# Side-chain swaps in an antibody Fv against IscA

The target is the Fe-S cluster assembly iron-binding protein IscA from Pseudonocardiaceae.

Target sequence: MLLITPDAGLAIQALTEQAGVAVDGGLRIDTLSANGSVPNFALSIAALPDEADQVVTEETTGSRVLLDSLTASYLADQELDVSSDAEGAFRFRFTPTAQAD

Starting Fv, with heavy (HC) and light (LC) chains each numbered sequentially: VH: QVQLQQSGPRLVRPSQTLSLTCAISGDSVSNTNVGWSWIRQSPSRGLEWLGRTYYLSRWYNDYAVSVKSRITVNPDTSRNQFTLQLNSVTPEDTALYYCARSLSLRRGSAPRLLDYWGQGTLVTVSS VL: QSALTQPASVSGSPGQSITISCTGTSSEVASFDGVNWYQQHPDKAPKVLLYEVSKRASGVSSRFSGSKSGNTASLTISGLQAEDQADYHCSSYEIPHKVVFGGGTKLTVL

Co-folded model of the target and the binder:
């Protein structure tokens, strides 16, 4: 299951509040297959999950990440983190989790 | 076939409100699978997405930070159209304005593609 | 301001191939994807040329192709024709809520 850092949770909270969708919304991650065999992802702020979405919650903020089953399987061993650039914009990234298997 | 037809004044005085209308044929403004955007183009800034309205369980709005304090995009379901209002205009708001249909990868997520565009309306802001 | 960077102009002769670049910042998650290309002739609205980096819109010639490497997407036009003379805009999405455009590239066919 995708892990979400507390910093990413805070960023998602700020972004969903800014977009007016904090109640039911979250960070949506979609799988793109534009020009390679390795999957690529697109991120957006979504107002609602789709009916069949997996909803992953960051526990300290209650922030939500919304995934379809395909994207959830690709991100199962990943951690979502964030940093800020010089303009204050959030930059999300995935890093592999430290798994025993 | 989706078509977007723009209308509205072409000359606006500084400090007034710029108002434009985009009439939709071949689709519904309340189509939950799409959104309805305004874009402008000027020599100094190029293409600039301004904002959208879209319908899910209620109407939502999404605005560019640069205009968020001055912009309103409203649907009109009875006329199947949507409008742009931009308050407190200055000569820097002089631009060619377009409406467009915006597609998202999923319902209620951000726009990814602007697939149908209106014909454009050149709005001049001057005294 | 996370803008997409395009060359201001490019030129080529009929029959040649040219490439227009579109570079995003390194701040995108995983990789730079979801880039669209619009073609705009003088006094006309932009029209979709490519979407999702490399997918052609309906009716678009196979002479137009797209690719990406890292944070740079590329539009390649092969077999240049006079009617290809236009402005070309790339676009992408920047969180939280905005479509962003490159500065545009004027293609001149000599």
């Amino acid at each position: 299951m995708l892990l979400i850092t507390p910093d990413a949770g805070l960023a998602i909270q700020a972004l969903t509040e800014q977009a007016g969708v904090a109640v039911d919304g979250g960070l949506r991650i979609d799988t793109l297959s534009a020009n390679g065999s390795v999957p690529n992802f697109a991120l957006s702020i979504a107002a609602l999950p789709d009916e069949a979405d997996q909803v992953v919650t960051e526990e300290t903020t209650g922030s939500r990440v919304l995934l379809d089953s395909l994207t959830a399987s690709y991100l199962a061993d990943q951690e979502l983190d964030v940093s800020s650039d010089a303009e204050g914009a959030f930059r999300f990234r995935f890093t592999p989790t430290a798994q025993a298997d | 076939q989706v078509q977007l037809q723009q209308s509205g004044p072409r000359l606006v005085r500084p400090s007034q409100t710029l108002s434009l209308t985009c009439a939709i044929s071949g689709d519904s403004v309340s189509n939950t699978n799409v959104g309805w955007s305004w874009i402008r183009q000027s020599p100094s800034r190029g293409l600039e997405w301004l904002g959208r309205t879209y319908y899910l369980s209620r109407w939502y709005n999404d605005y560019a930070v640069s205009v968020k304090s001055r912009i309103t995009v409203n649907p009109d379901t009875s006329r199947n159209q949507f409008t742009l209002q931009l308050n407190s205009v200055t000569p820097e708001d002089t631009a060619l304005y377009y409406c467009a249909r915006s597609l998202s990868l999923r319902r209620g997520s951000a726009p990814r593609l602007l697939d149908y565009w209106g014909q454009g309306t050149l709005v001049t802001v001057s005294s | 301001q996370s803008a997409l960077t395009q060359p201001a102009s490019v030129s080529g002769s009929p029959g040649q191939s040219i490439t227009i670049s579109c570079t995003g910042t390194s701040s995108e998650v995983a990789s730079f994807d979801g880039v669209n290309w619009y073609q705009q002739h003088p006094d006309k609205a932009p029209k979709v040329l490519l979407y999702e980096v490399s997918k052609r819109a309906s009716g678009v010639s196979s002479r137009f192709s797209g690719s990406k490497s890292g944070n740079t997407a590329s539009l390649t036009i092969s077999g240049l024709q006079a009617e290809d003379q236009a402005d070309y805009h790339c676009s992408s999405y920047e969180i939280p809520h905005k479509v962003v455009f490159g500065g545009g590239t004027k293609l001149t066919v000599l």

All structures and binding outcomes here are computer predictions, not measurements.

1. The first mutant combines HC L114F, LC S54G and LC E94T. Of the old residues, only LC E94 has a steady contact, a salt bridge with target R91. Computed binding goes down, so the starting design remains the current lead. The mutant cannot be placed reliably on the target. Losing the charge pair may contribute, but the three swaps cannot be judged separately.

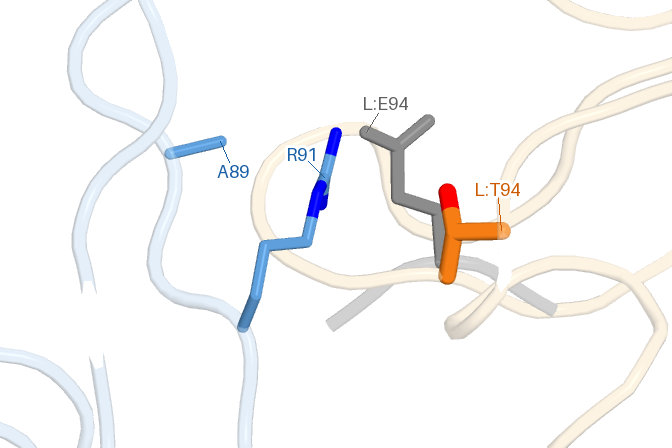
LC E94T is overlaid on the earlier pose near target A89 and R91, with the old side chain gray, the new one orange and target residues blue. The close-ups each come from a single predicted structure, whose polar contacts are dashed; some don't hold up in repeat predictions, and the text doesn't count them.

2. LC S27M replaces a serine in CDR-L1 that lies against target R91 and hydrogen-bonds to it. The swap is predicted to be deleterious and is dropped. No dependable binding geometry emerges. Methionine is longer and has no hydroxyl, so it may fit poorly in this polar spot.

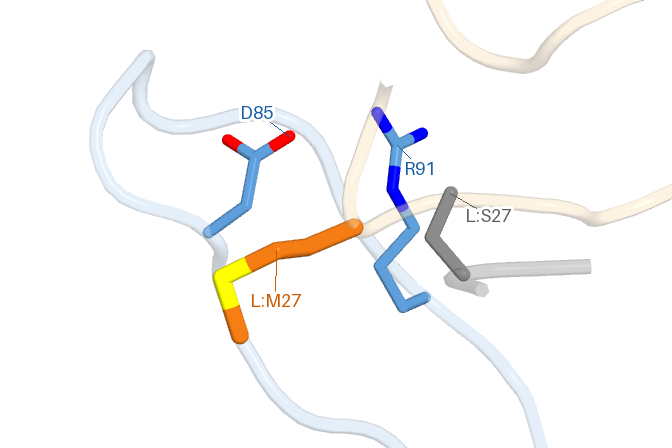
LC S27M is overlaid on the earlier pose beside target D85 and R91.

3. HC R112L and LC Y93E change both CDR3 loops. The arginine hydrogen-bonds to the backbone of target L43, and the tyrosine rests on target S44. This mutant comes out behind in the prediction, and neither swap is kept. Its contacts are uncertain, but either swap could loosen the hold on this target strand: a leucine side chain cannot donate a hydrogen bond, and glutamate puts a charge in place of an aromatic ring.

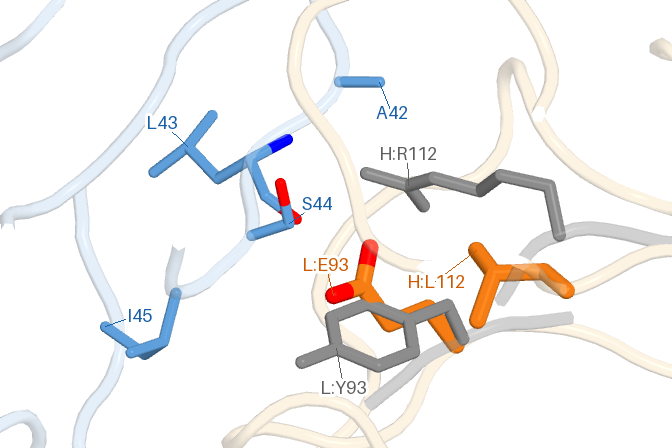
LC Y93E and HC R112L are overlaid on the earlier pose along target A42, L43, S44 and I45.

4. LC S27Y returns to the serine that bonds to target R91, this time substituting an aromatic residue with a hydroxyl. The mutant is expected to be a weaker binder, and the current lead stands. Its position on the target is unresolved. Tyrosine holds its hydroxyl much farther out than serine does, and together with the methionine result this suggests that the site prefers a small residue.

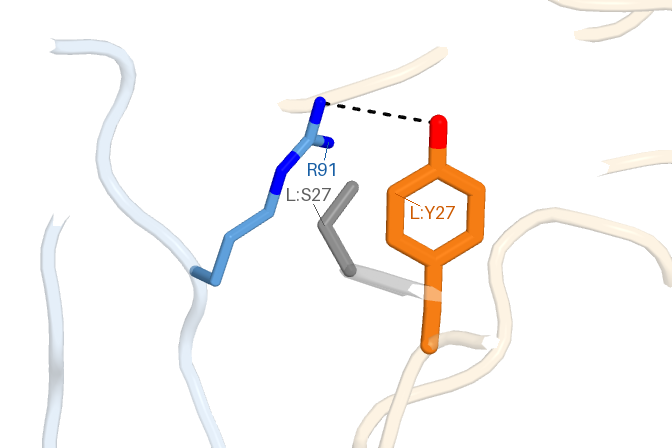
LC S27Y is shown with target R91.

5. LC G34L enlarges a CDR-L1 residue that only grazes target L32, while LC H97N replaces a CDR-L3 histidine resting on target A19, in a helix. The result is a predicted gain, and this mutant becomes the current lead. LC L34 sits against target L32 and A42, and LC N97 touches target I45 and hydrogen-bonds to its backbone. LC I95 also reaches target I45, and LC Y93 trades contact with target S44 for a bond to the backbone of target L43, although HC G108 loses its backbone bond with target A47. Added nonpolar contact and a closer hold on the strand are both plausible causes.

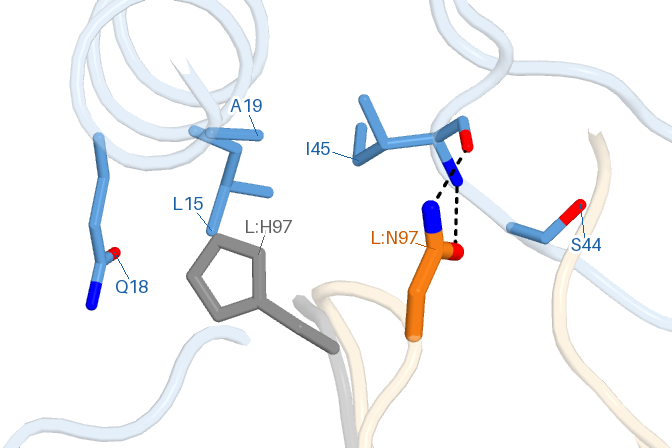
LC H97N is shown among target L15, Q18, A19, S44 and I45.

6. LC E28D, LC D33V and LC N97R come together. In the current lead, LC E28 touches target R93, LC D33 touches target L32 and hydrogen-bonds to target N40, and LC N97 bonds to the backbone of target I45. Computed binding falls sharply, and all three swaps are discarded. With no reliable complex to inspect, the cause is open, though two of them alter hydrogen-bonding side chains.

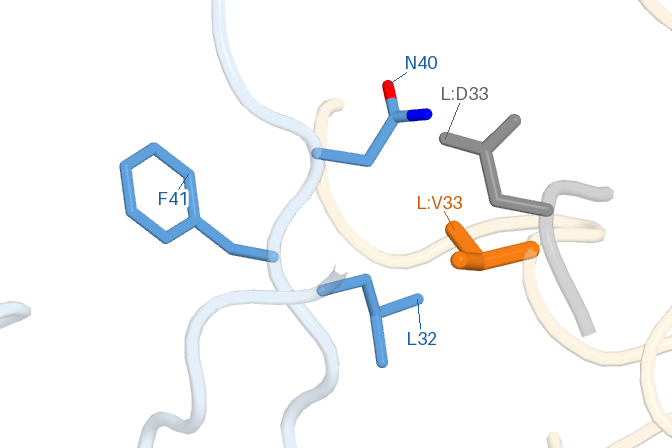
LC D33V is shown near target L32, N40 and F41.

7. LC I95T is paired with LC N97R. The isoleucine nestles among target L15, L43, I45 and F92, next to the asparagine's bond to target I45. The pair is predicted to be strongly deleterious and is not kept. The new contacts cannot be assigned. Threonine, smaller and more polar, probably suits this hydrophobic patch less well, but the arginine could also explain the loss.

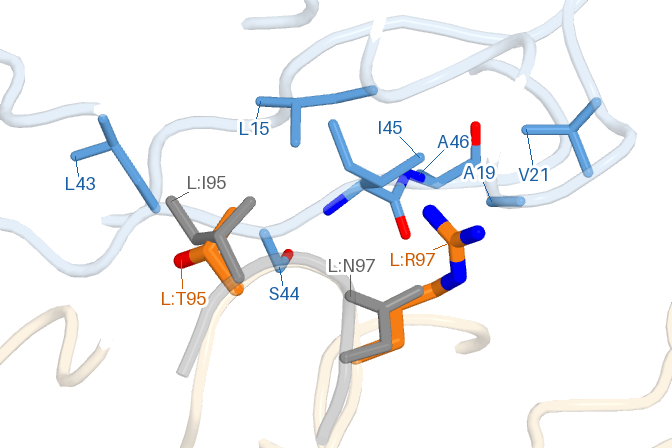
LC I95T and LC N97R are overlaid on the earlier pose with target L15, A19, V21, L43, S44, I45 and A46.

8. LC E94T is now made alone, at a glutamate that has no steady target contact in the current lead. A large predicted loss follows, so the glutamate stays. The mutant has no well-defined placement, and direct contacts do not explain the result. In this sequence background, the swap may disturb the shape of CDR-L3.

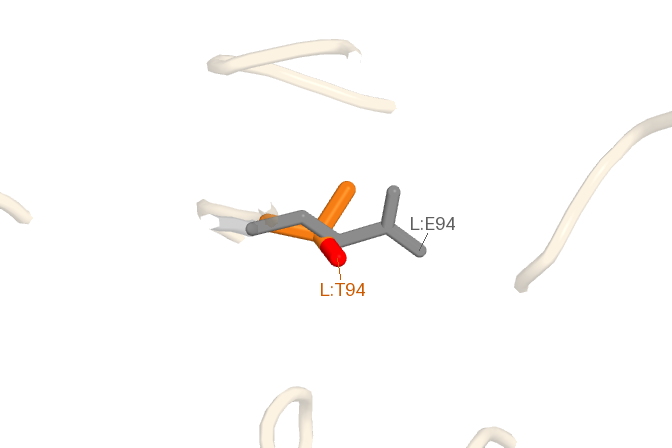
LC E94T is overlaid on the earlier pose, with no target residue close enough to draw.

9. LC N97R by itself replaces the asparagine that touches target I45 and bonds to its backbone. The mutant comes out far behind in the prediction and is set aside. No trustworthy geometry is found, but arginine is probably too long to reproduce that close hydrogen bond. This swap could account for the losses in mutants 6 and 7, which therefore say little about their other swaps.

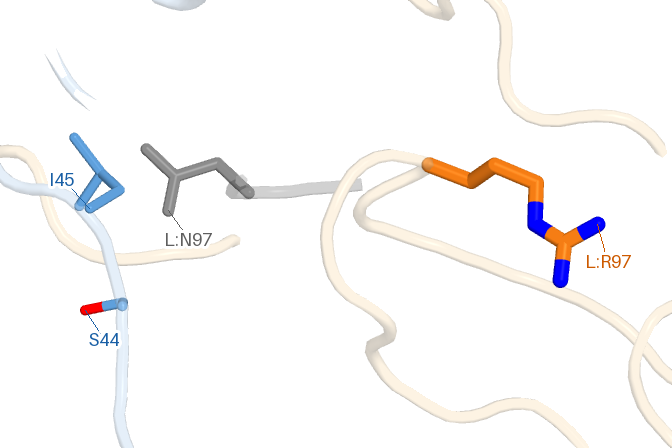
LC N97R is overlaid on the earlier pose beside target S44 and I45.

10. LC S26R, LC S27I and LC E28R rewrite a stretch of CDR-L1. The backbone of LC S26 bonds to target R91, LC S27 brushes the same residue, and LC E28 lies against target R93. This mutant is expected to be a much weaker binder, leaving the current lead in place. Its binding geometry is uncertain. The new arginines may be repelled by those of the target, and isoleucine again adds bulk at LC position 27.

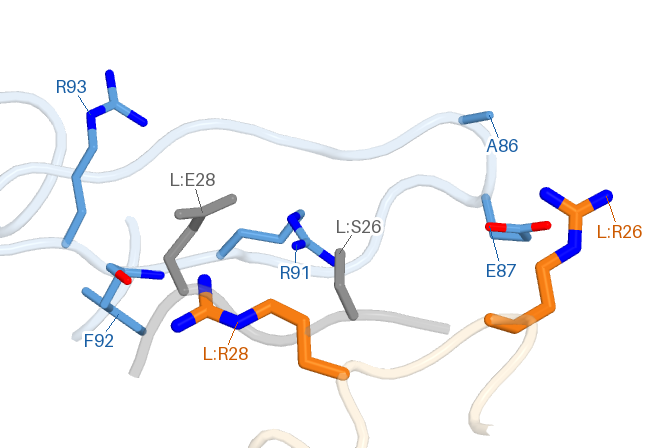
LC E28R and LC S26R are overlaid on the earlier pose near target A86, E87, R91, F92 and R93.

11. LC P96T replaces a CDR-L3 proline that rests on target L15. Computed binding goes up markedly, making this mutant the current lead. The threonine itself only skims target L15 and Q18. Its neighbor LC I95, however, gains contact with target L27 and exchanges packing against target I45 for a backbone-to-backbone hydrogen bond with it. Removing the proline ring probably lets the loop settle against the target strand, so the benefit appears one residue away from the swap.

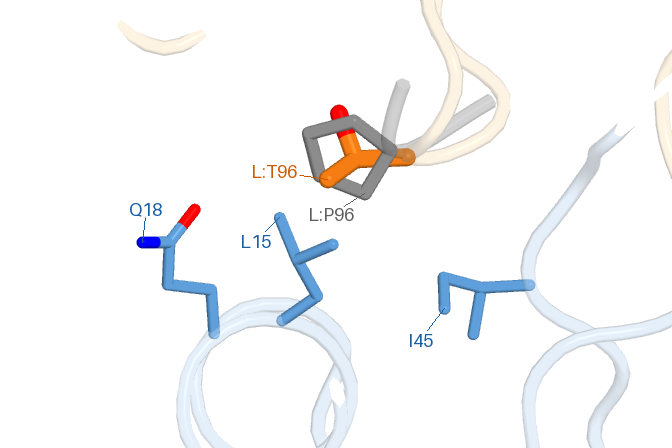
LC P96T is shown with target L15, Q18 and I45.

12. LC V53G in CDR-L2 joins LC E94T and LC V99P in CDR-L3. None of the old residues contacts the target steadily. The combination is predicted to be beneficial, and all three swaps enter the current lead. The new residues make no steady contact either, but the interface shifts. HC G108 regains its backbone bond with target A47, LC S27 bonds to target E87, and LC T96 settles onto target L15. Meanwhile, HC L105 leaves target L32, and LC S26 and LC Y93 lose their bonds to target R91 and L43, respectively. The effect is probably indirect, through loop shape. Since LC E94T alone brings a large predicted loss in mutant 8, its effect seems to depend on the surrounding sequence.

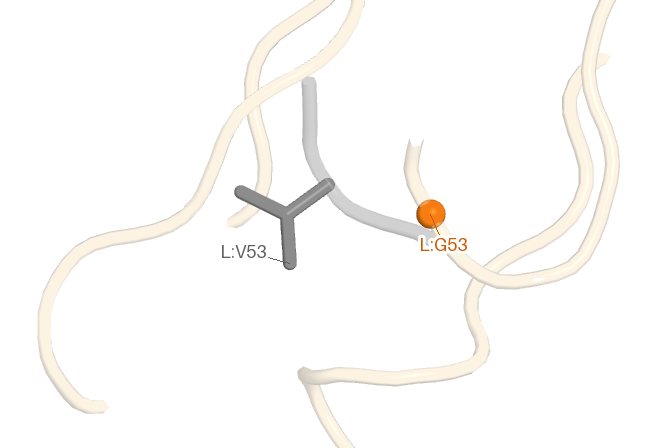
LC V53G is shown, with no target residue close enough to draw.

13. HC G108N and LC D33I replace a glycine that makes backbone bonds with target A47 and L48 and an aspartate that touches target L32. The pair is predicted to be neutral and is not adopted. HC N108 keeps those bonds, lies against target L48, and adds hydrogen bonds to target D50 and the backbone of target P49. LC I33 still touches target L32, but LC L34 no longer does. The added bonds may merely repay the cost of displacing water, or the swaps may offset each other.

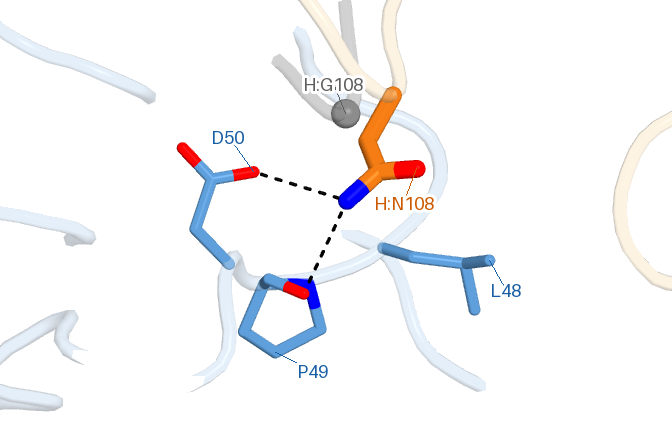
HC G108N is shown beside target L48, P49 and D50.

14. HC R107A, LC D33G and LC L34Q replace an arginine salt-bridged to target D50 and two residues resting on target L32. Computed binding is about the same, so the current lead stays. HC A107 still touches target D50, LC Q34 keeps contact with target L32, and LC G33 just grazes it. LC T96 loses its packing against target L15. The salt bridge may be worth little, as is common for charge pairs exposed to water.

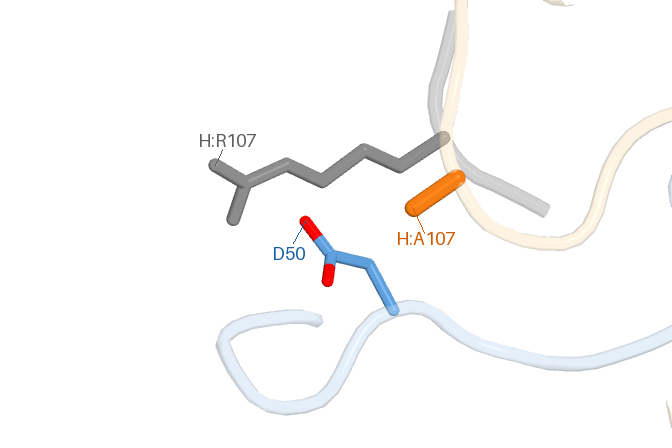
HC R107A is shown with target D50.

15. HC R106N replaces a CDR-H3 arginine that lies against target D30 and forms a salt bridge with it. The mutant comes out level in the prediction and is not carried forward. The asparagine makes only glancing contact with target D50, and HC G108 loses its backbone bond with target A47. Neither lost interaction appears essential in this background.

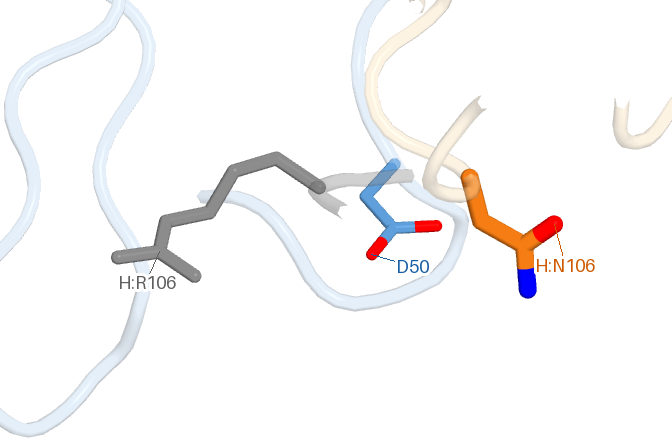
HC R106N is shown near target D50, with the old binder overlaid on the new pose.

16. LC T96I puts a nonpolar side chain in place of the threonine now resting on target L15 and A19. Predicted binding hardly changes, and threonine is retained. Isoleucine keeps both contacts and adds target I45. The similar showing of the two residues supports the idea that release from proline matters more here than extra packing.

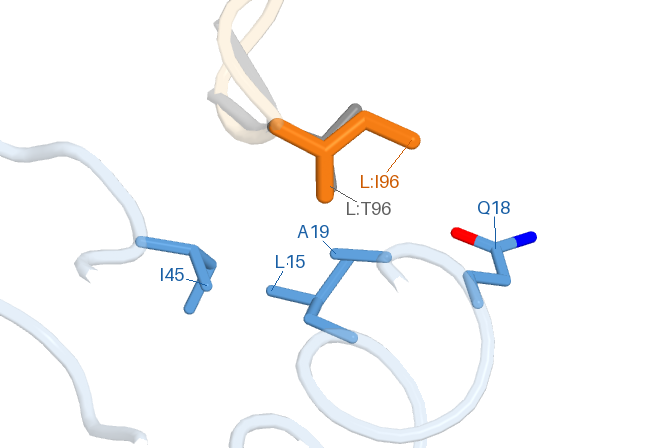
LC T96I is shown among target L15, Q18, A19 and I45.

The best design overall is mutant 12, which carries LC G34L, V53G, E94T, P96T, H97N and V99P with an unchanged HC. Its interface is modelled with confidence, and it is expected to be a far stronger binder than the starting Fv.

Final sequence: VH: QVQLQQSGPRLVRPSQTLSLTCAISGDSVSNTNVGWSWIRQSPSRGLEWLGRTYYLSRWYNDYAVSVKSRITVNPDTSRNQFTLQLNSVTPEDTALYYCARSLSLRRGSAPRLLDYWGQGTLVTVSS VL: QSALTQPASVSGSPGQSITISCTGTSSEVASFDLVNWYQQHPDKAPKVLLYEGSKRASGVSSRFSGSKSGNTASLTISGLQAEDQADYHCSSYTITNKPVFGGGTKLTVL

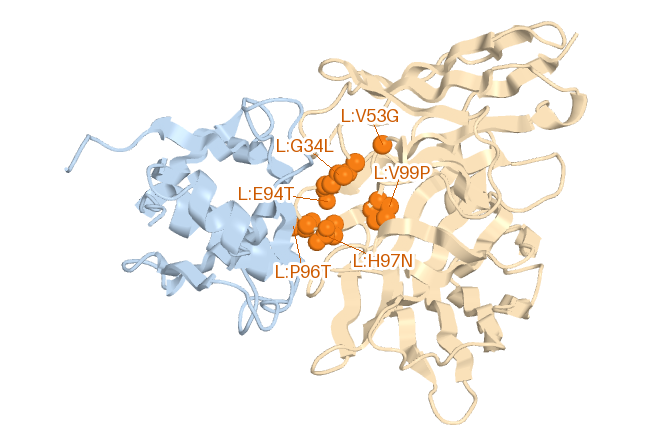
The final complex is shown with the target pale blue, the binder pale orange and the side chains that differ from the start as orange spheres.

Against this target, the predictions favor a CDR-L3 that fits closely along the strand containing target I45. They point to a hydrophobic residue such as LC I95 for target L15, L27, L43 and F92, although no mutant changes it alone. They prefer threonine or isoleucine to proline at LC 96, and a short hydrogen-bonding asparagine to arginine at LC 97. A small polar residue suits LC 27, where serine ends up bonding to target D85 and E87.

Around this core, HC L56 rests on target L48 and HC Y60 on target V21 and A47, both untested. LC 33 and 34, beside target L32, and HC 106 to 108 accept varied side chains in the final background, with little predicted reward for salt bridges or extra hydrogen bonds. The changes to avoid are bulk at LC 27, arginine at LC 97 and probably positive charge facing target R91 and R93. Replacing HC R112 and LC Y93 together also calls for caution, and threonine at LC 94 appears in a favored design only alongside other LC swaps.